# A minibinder against a DM13 domain-containing protein

The target was a DM13 domain-containing protein from a marine sediment metagenome.

Target sequence: MAREDLTLNAITTDGVVHTPVAAAADGNMFRNSGRLFLLVTNAHGSEARTLTFPTPSQIGGLDIEDPAVVVAAGTTMLIGPFRPLLFNQVSGDDIGRVYIDYNDAADLIVAMYQM

Starting binder sequence: SFIPNKKSLLTLLQLFILINRFLEKYLTEENFEEIKKFYDDIMDEYSKKYGVTMKLTISLEDGGYMAILPVNSDNGLQQLKDAVDERFRKRFVN

Predicted complex (target, then binder):
Amino acid sequence: MAREDLTLNAITTDGVVHTPVAAAADGNMFRNSGRLFLLVTNAHGSEARTLTFPTPSQIGGLDIEDPAVVVAAGTTMLIGPFRPLLFNQVSGDDIGRVYIDYNDAADLIVAMYQM
Amino acid sequence: SFIPNKKSLLTLLQLFILINRFLEKYLTEENFEEIKKFYDDIMDEYSKKYGVTMKLTISLEDGGYMAILPVNSDNGLQQLKDAVDERFRKRFVN
Repeated sequence: MAREDLTLNAITTDGVVHTPVAAAADGNMFRNSGRLFLLVTNAHGSEARTLTFPTPSQIGGLDIEDPAVVVAAGTTMLIGPFRPLLFNQVSGDDIGRVYIDYNDAADLIVAMYQM
Repeated sequence: SFIPNKKSLLTLLQLFILINRFLEKYLTEENFEEIKKFYDDIMDEYSKKYGVTMKLTISLEDGGYMAILPVNSDNGLQQLKDAVDERFRKRFVN
């Protein structure tokens, strides 16, 4: 069970390079600069989907609950930015990455953008 | 396959960046309710104007991240972006 990396999409003067991907069943992750935004589309006809962004254990000795974002059926959302001190993994092989977990990845389409 | 067209996507990203920059610079615990009300009111106004739902969620948790809940329509995204830019500056920057 391993999260898949998301690649960065470019913004240009003529528009955006938009190459979205299906959300990975075991979650996604991305190397986070603090200036990134996630575009997520829920293509399901009626069911909502929930994205969770795990926060490493503590800021200033306090536990912080993981933010969860509900994406209604047939909608598109932008989520971000992701404050590195709050969201970046701080140990292990994924230091500097942010995790994305889905309650159900089916019908989710995602793309990461840099501001 | 509900990806906005390229122009609408660019406008949406620019709006999101604008809102984020205003929140990063001006949002405090003291003014959170006032700024939240500002964005709630403008989103409600433009949702009614265009007959669609546009929502913005603002959180103070850990420095104020945000999520924007656009519907799959960009009618008035440019007008909303311009209104946010003009009205926020008038109310909070001076």

All structures and binding changes described here were predicted by computation, not measured.

## The face of the first helix

When F to E at position 16 was modeled, the complex was greatly destabilized. The binder's F16, in its first helix, had rested against target F37, L78, I79 and G80, and the variant had no reliable pose. Glutamate probably paid heavily for shedding water on this nonpolar surface.

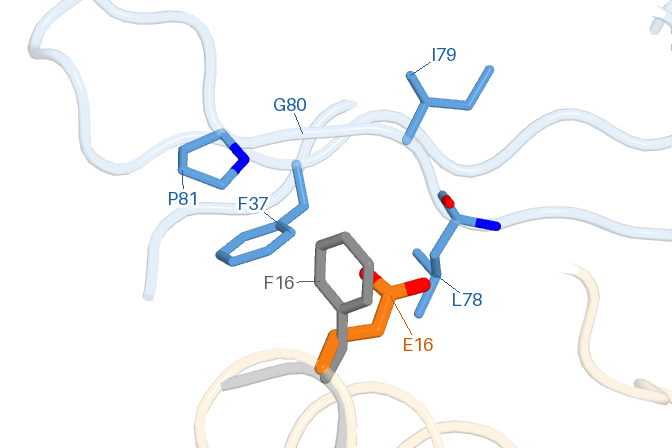
F to E at position 16, overlaid on the earlier pose near target F37 and L78 to P81, with the old side chain gray, the new one orange and target residues blue. These views use one predicted model apiece and draw its polar contacts as dashes; only those that persist from model to model count as bonds in the text.

L to Y at position 9 appeared unfavorable to predicted binding. The binder's L9 had lain against V16 and H18 in a target loop. The variant could not be placed with confidence, perhaps because the larger, rigid ring fitted poorly there.

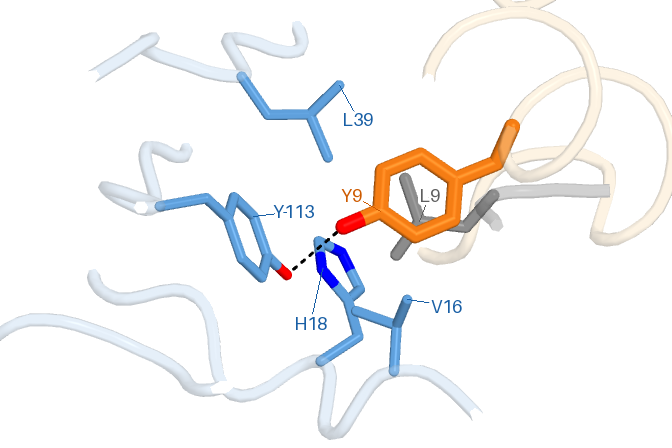
L to Y at position 9, with target V16, H18, L39 and Y113.

With H replacing L at position 12, the binder was predicted to be a much looser partner. Its L12 had met target L78, a pairing of leucines that hid nonpolar surface from water. A polar imidazole was presumably a poor substitute, and no dependable complex emerged.

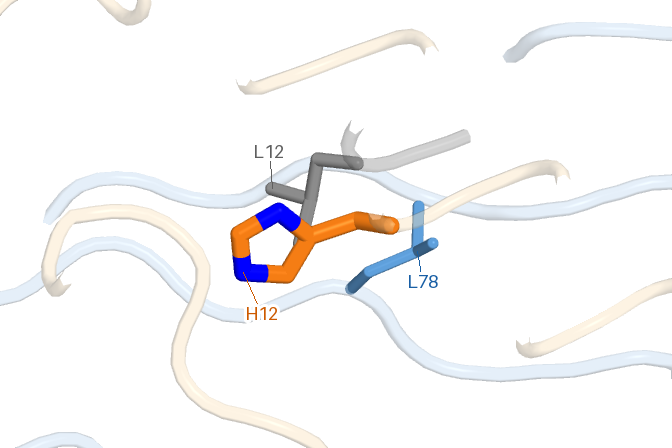
L to H at position 12, beside target L78.

Modeling L to E at position 13 strongly destabilized the complex. The binder's L13 had nestled among target I11, L78 and Y113, whereas the variant's docking was uncertain. These largely hydrophobic neighbors likely offered too little to compensate a buried charge.

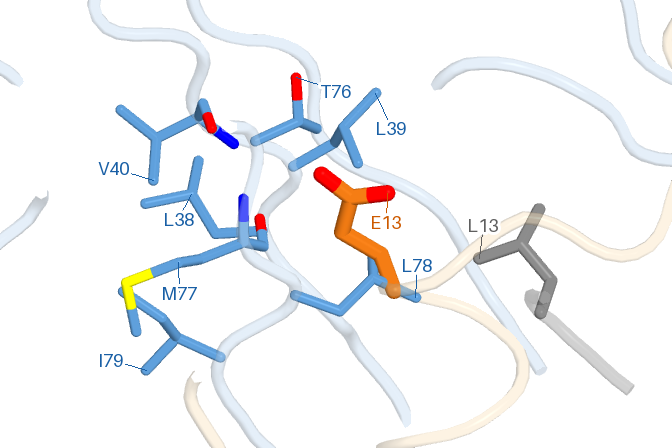
L to E at position 13, overlaid on the earlier pose near target L38 to V40 and T76 to I79.

## The loop after the second strand

N to V at position 72 seemed inconsequential for predicted binding. The binder's N72 had only grazed target T75 and T76, and valine made no persistent contact. So marginal a contact probably had little to contribute, and the starting sequence remained the working design.

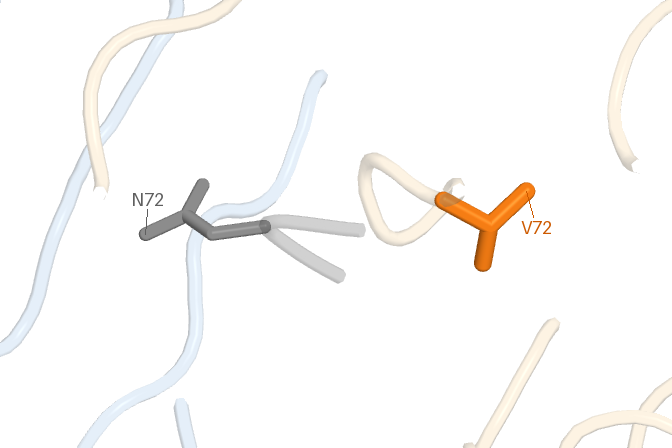
N to V at position 72, with the old binder overlaid on the new pose and no target residue close enough to draw.

## Positions along the helices

L to R at position 9 made the binder a far looser partner in the prediction. Leucine's fit against target V16 and H18 gave way to an unresolved binding mode. Taken with the tyrosine variant, this suggested a preference for a compact nonpolar side chain, with charge possibly adding to the penalty.

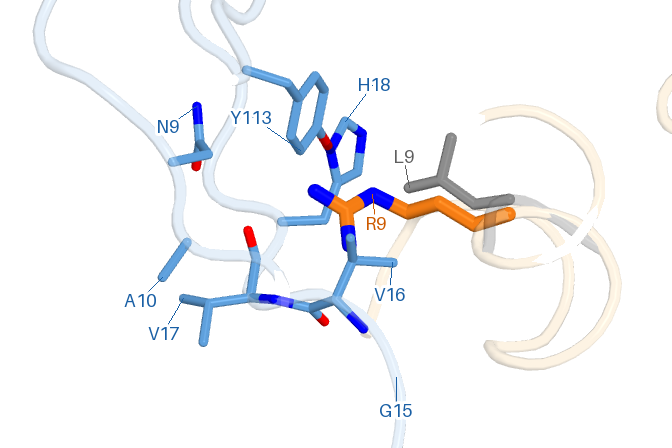
L to R at position 9, overlaid on the earlier pose near target N9, A10, G15 to H18 and Y113.

When F to K at position 16 was modeled, the complex was severely destabilized. The ring covering target F37 and L78 to G80 was gone, and no trustworthy pose remained. Since both signs of charge had fared badly, the patch seemed to need hydrophobic cover.

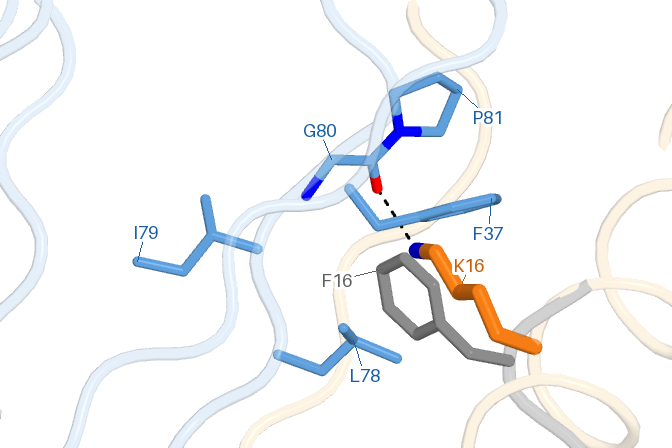
F to K at position 16, with target F37 and L78 to P81.

K to S at position 36 appeared favorable to predicted binding, and this variant became the working design. Neither residue, in the binder's second helix, made lasting contact with the target. The contacts therefore did not explain the gain, although an indirect effect on the binder's fold or charge was possible.

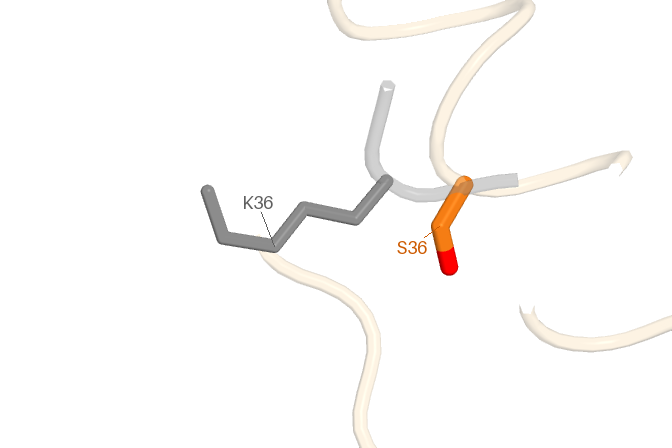
K to S at position 36, with no target residue close enough to draw.

With I to E at position 17 added to this working design, the binder was predicted to be a looser partner. Its I17 had leaned on target M115, which glutamate merely brushed. Nearby, binder L9 lost target H18 and binder L13 lost target L78, while binder K6 left target V16 for G15 and a hydrogen bond to the D14 backbone. The new polar contact apparently did not repay the lost hydrophobic packing.

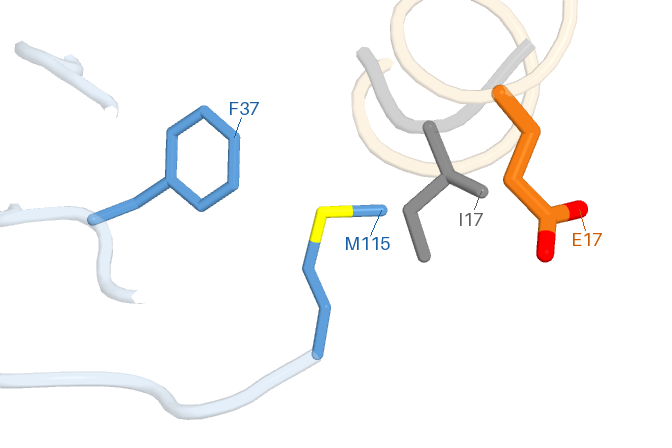
I to E at position 17, with target F37 and M115.

## The second strand and the N-terminal loop

Modeling I to V at position 68 greatly destabilized the complex. From the binder's second strand, I68 had reached target V69 and M77, and the variant yielded no credible pose. Valine suits strands well and is only one carbon smaller, so the result pointed to a need for isoleucine's extra reach.

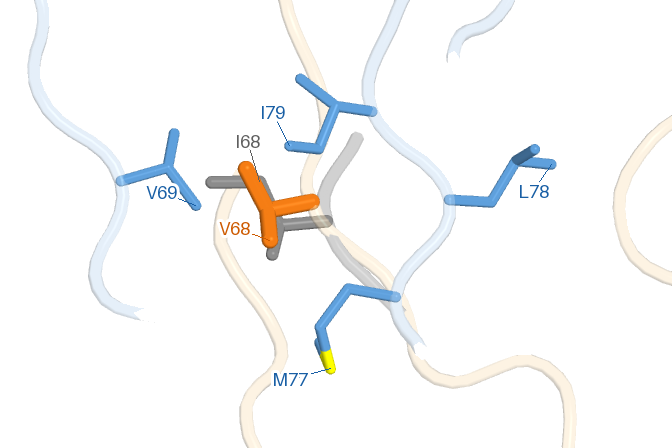
I to V at position 68, with target V69 and M77 to I79.

F to L at position 2 seemed unfavorable to predicted binding. In the binder's N-terminal loop, leucine kept the backbone hydrogen bonds to target T41 and T76, still touched T41 and A43, and added G74. Farther along, binder L13 and F16 gained target M115, but binder L13 lost target I11 and L78, and binder L9 lost target H18. The cost may have come from this reseating of the helix.

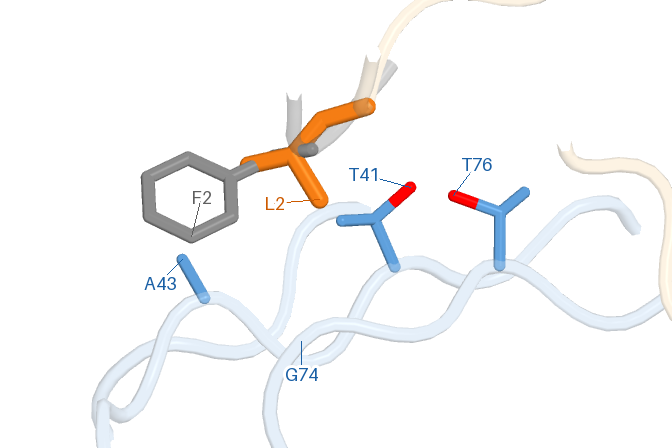
F to L at position 2, with target T41, A43, G74 and T76.

## The middle of the first helix

L to E at position 13, now in the working design carrying S36, was predicted to give a much looser partner. Leucine's contacts with target I11, L78 and Y113 again gave way to an uncertain pose, consistent with a site intolerant of buried charge.

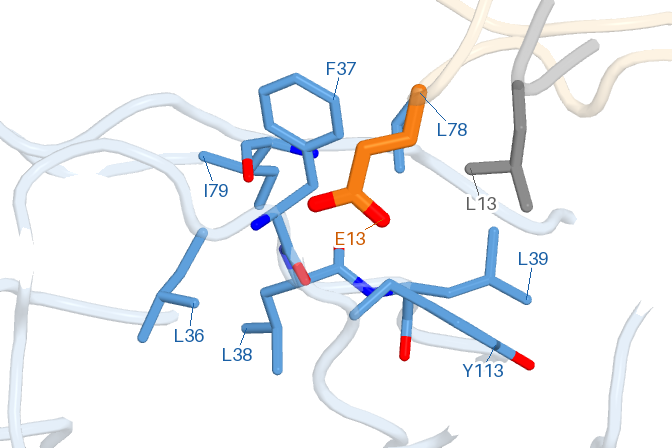
L to E at position 13, overlaid on the earlier pose near target L36 to L39, L78, I79 and Y113.

When L to V at position 13 was modeled, the complex was destabilized. Valine touched target M115 in place of I11, L78 and Y113, and binder K6, L9 and I17 also lost contacts. Gains elsewhere, including a salt bridge from binder D62 to target R83, did not make up the difference. Nonpolar character alone seemed insufficient, as valine is shorter than leucine and less comfortable in a helix.

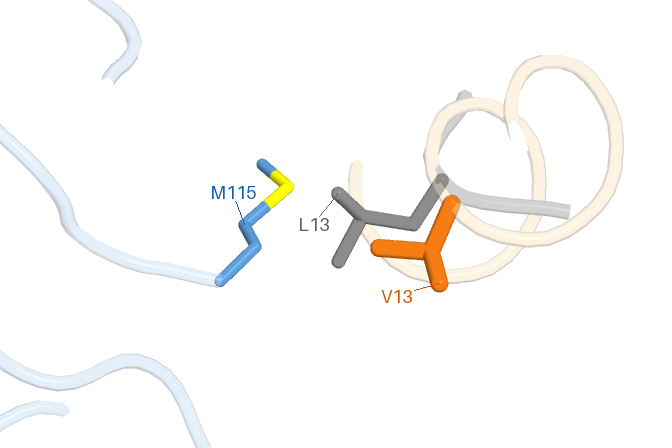
L to V at position 13, with the old binder overlaid on the new pose beside target M115.

## The strands and their connecting loop

Y to I at position 65 appeared inconsequential for predicted binding and was not carried forward. In the binder's second strand, tyrosine had lain against target P81, whereas isoleucine only skimmed I79, G80 and P81. Binder M66 lost target F82, binder I68 lost target V69, and the backbone hydrogen bond from binder A67 to target G80 disappeared. The contacts did not reveal why these losses were tolerated.

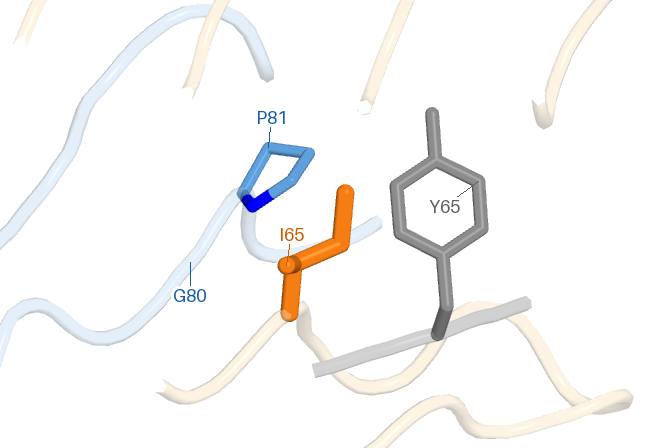
Y to I at position 65, with the old binder overlaid on the new pose near target G80 and P81.

G to S at position 63 made the binder a far looser partner in the prediction. Its G63, in the loop between the strands, had made only glancing contact with target R83, yet the variant had no convincing pose. Glycine can adopt backbone angles that strain other residues, and the turn may have depended on that freedom.

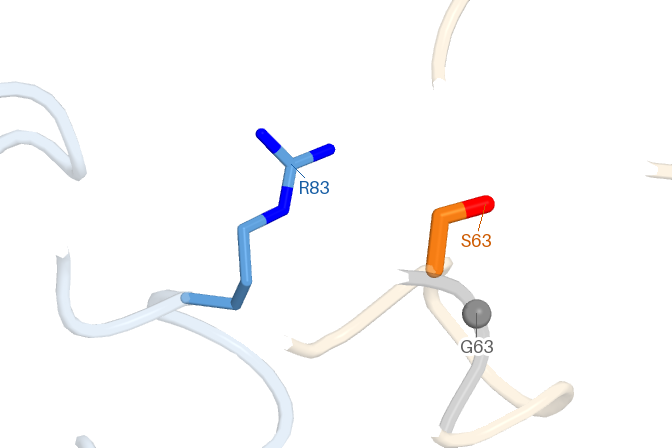
G to S at position 63, beside target R83.

When T to D at position 57 was modeled, the complex was greatly stabilized, and the variant became the working design. Neither residue, in the binder's first strand, held steady contact with the target. The N-terminal loop nevertheless shifted: binder F2 gained a backbone hydrogen bond with target G74 and moved its packing from target T41 to T76. Binder I3 took up target T41, while both I3 and L9 released target H18. This rearrangement may have contributed, but how aspartate brought it about was unclear.

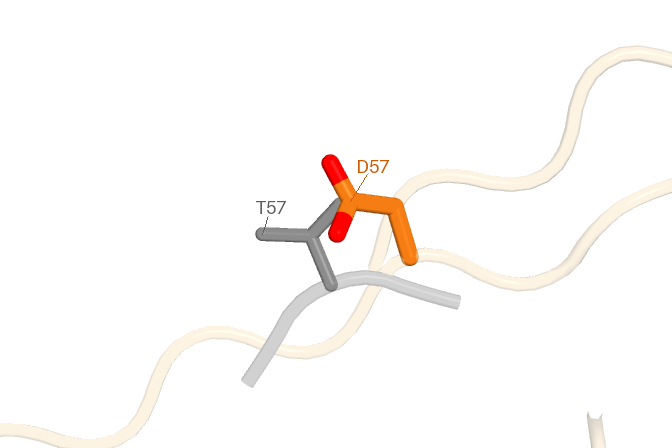
T to D at position 57, with no target residue close enough to draw.

## What the predictions favored

The best design carried K to S at position 36 and T to D at position 57. It had a confidently modeled interface and was predicted to bind far better than the starting design.

Final binder sequence: SFIPNKKSLLTLLQLFILINRFLEKYLTEENFEEISKFYDDIMDEYSKKYGVTMKLDISLEDGGYMAILPVNSDNGLQQLKDAVDERFRKRFVN

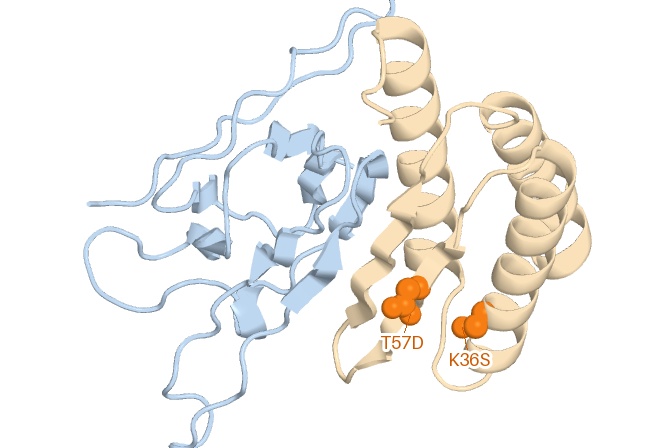
The final complex, with the target pale blue, the binder pale orange and the side chains that differ from the start as orange spheres.

The predictions favored a hydrophobic helix face, with binder L9, L12, L13, F16 and I17 covering target I11, V17, F37, L78, I79, Y113 and M115. Leucine was preferred at positions 9, 12 and 13, phenylalanine at 16 and isoleucine at 17. Every charged or polar replacement tried on this face weakened predicted binding.

Alongside the helix, binder A67, L69 and V71 paired through backbone hydrogen bonds with the target strand at G80, L78 and T76. Binder I68 lay against target M77 and I79, and binder F2 extended the backbone bonding to target G74. Salt bridges joined binder E24 to target R35 and binder E61 to target R83, though neither was tested by mutation.

The predictions argued against shrinking the binder's F2, L13 or I68, or giving its G63 a side chain, while positions 65 and 72 tolerated the mutations tried. They favored serine at 36 and aspartate at 57, showing that positions without direct target contact were also worth varying.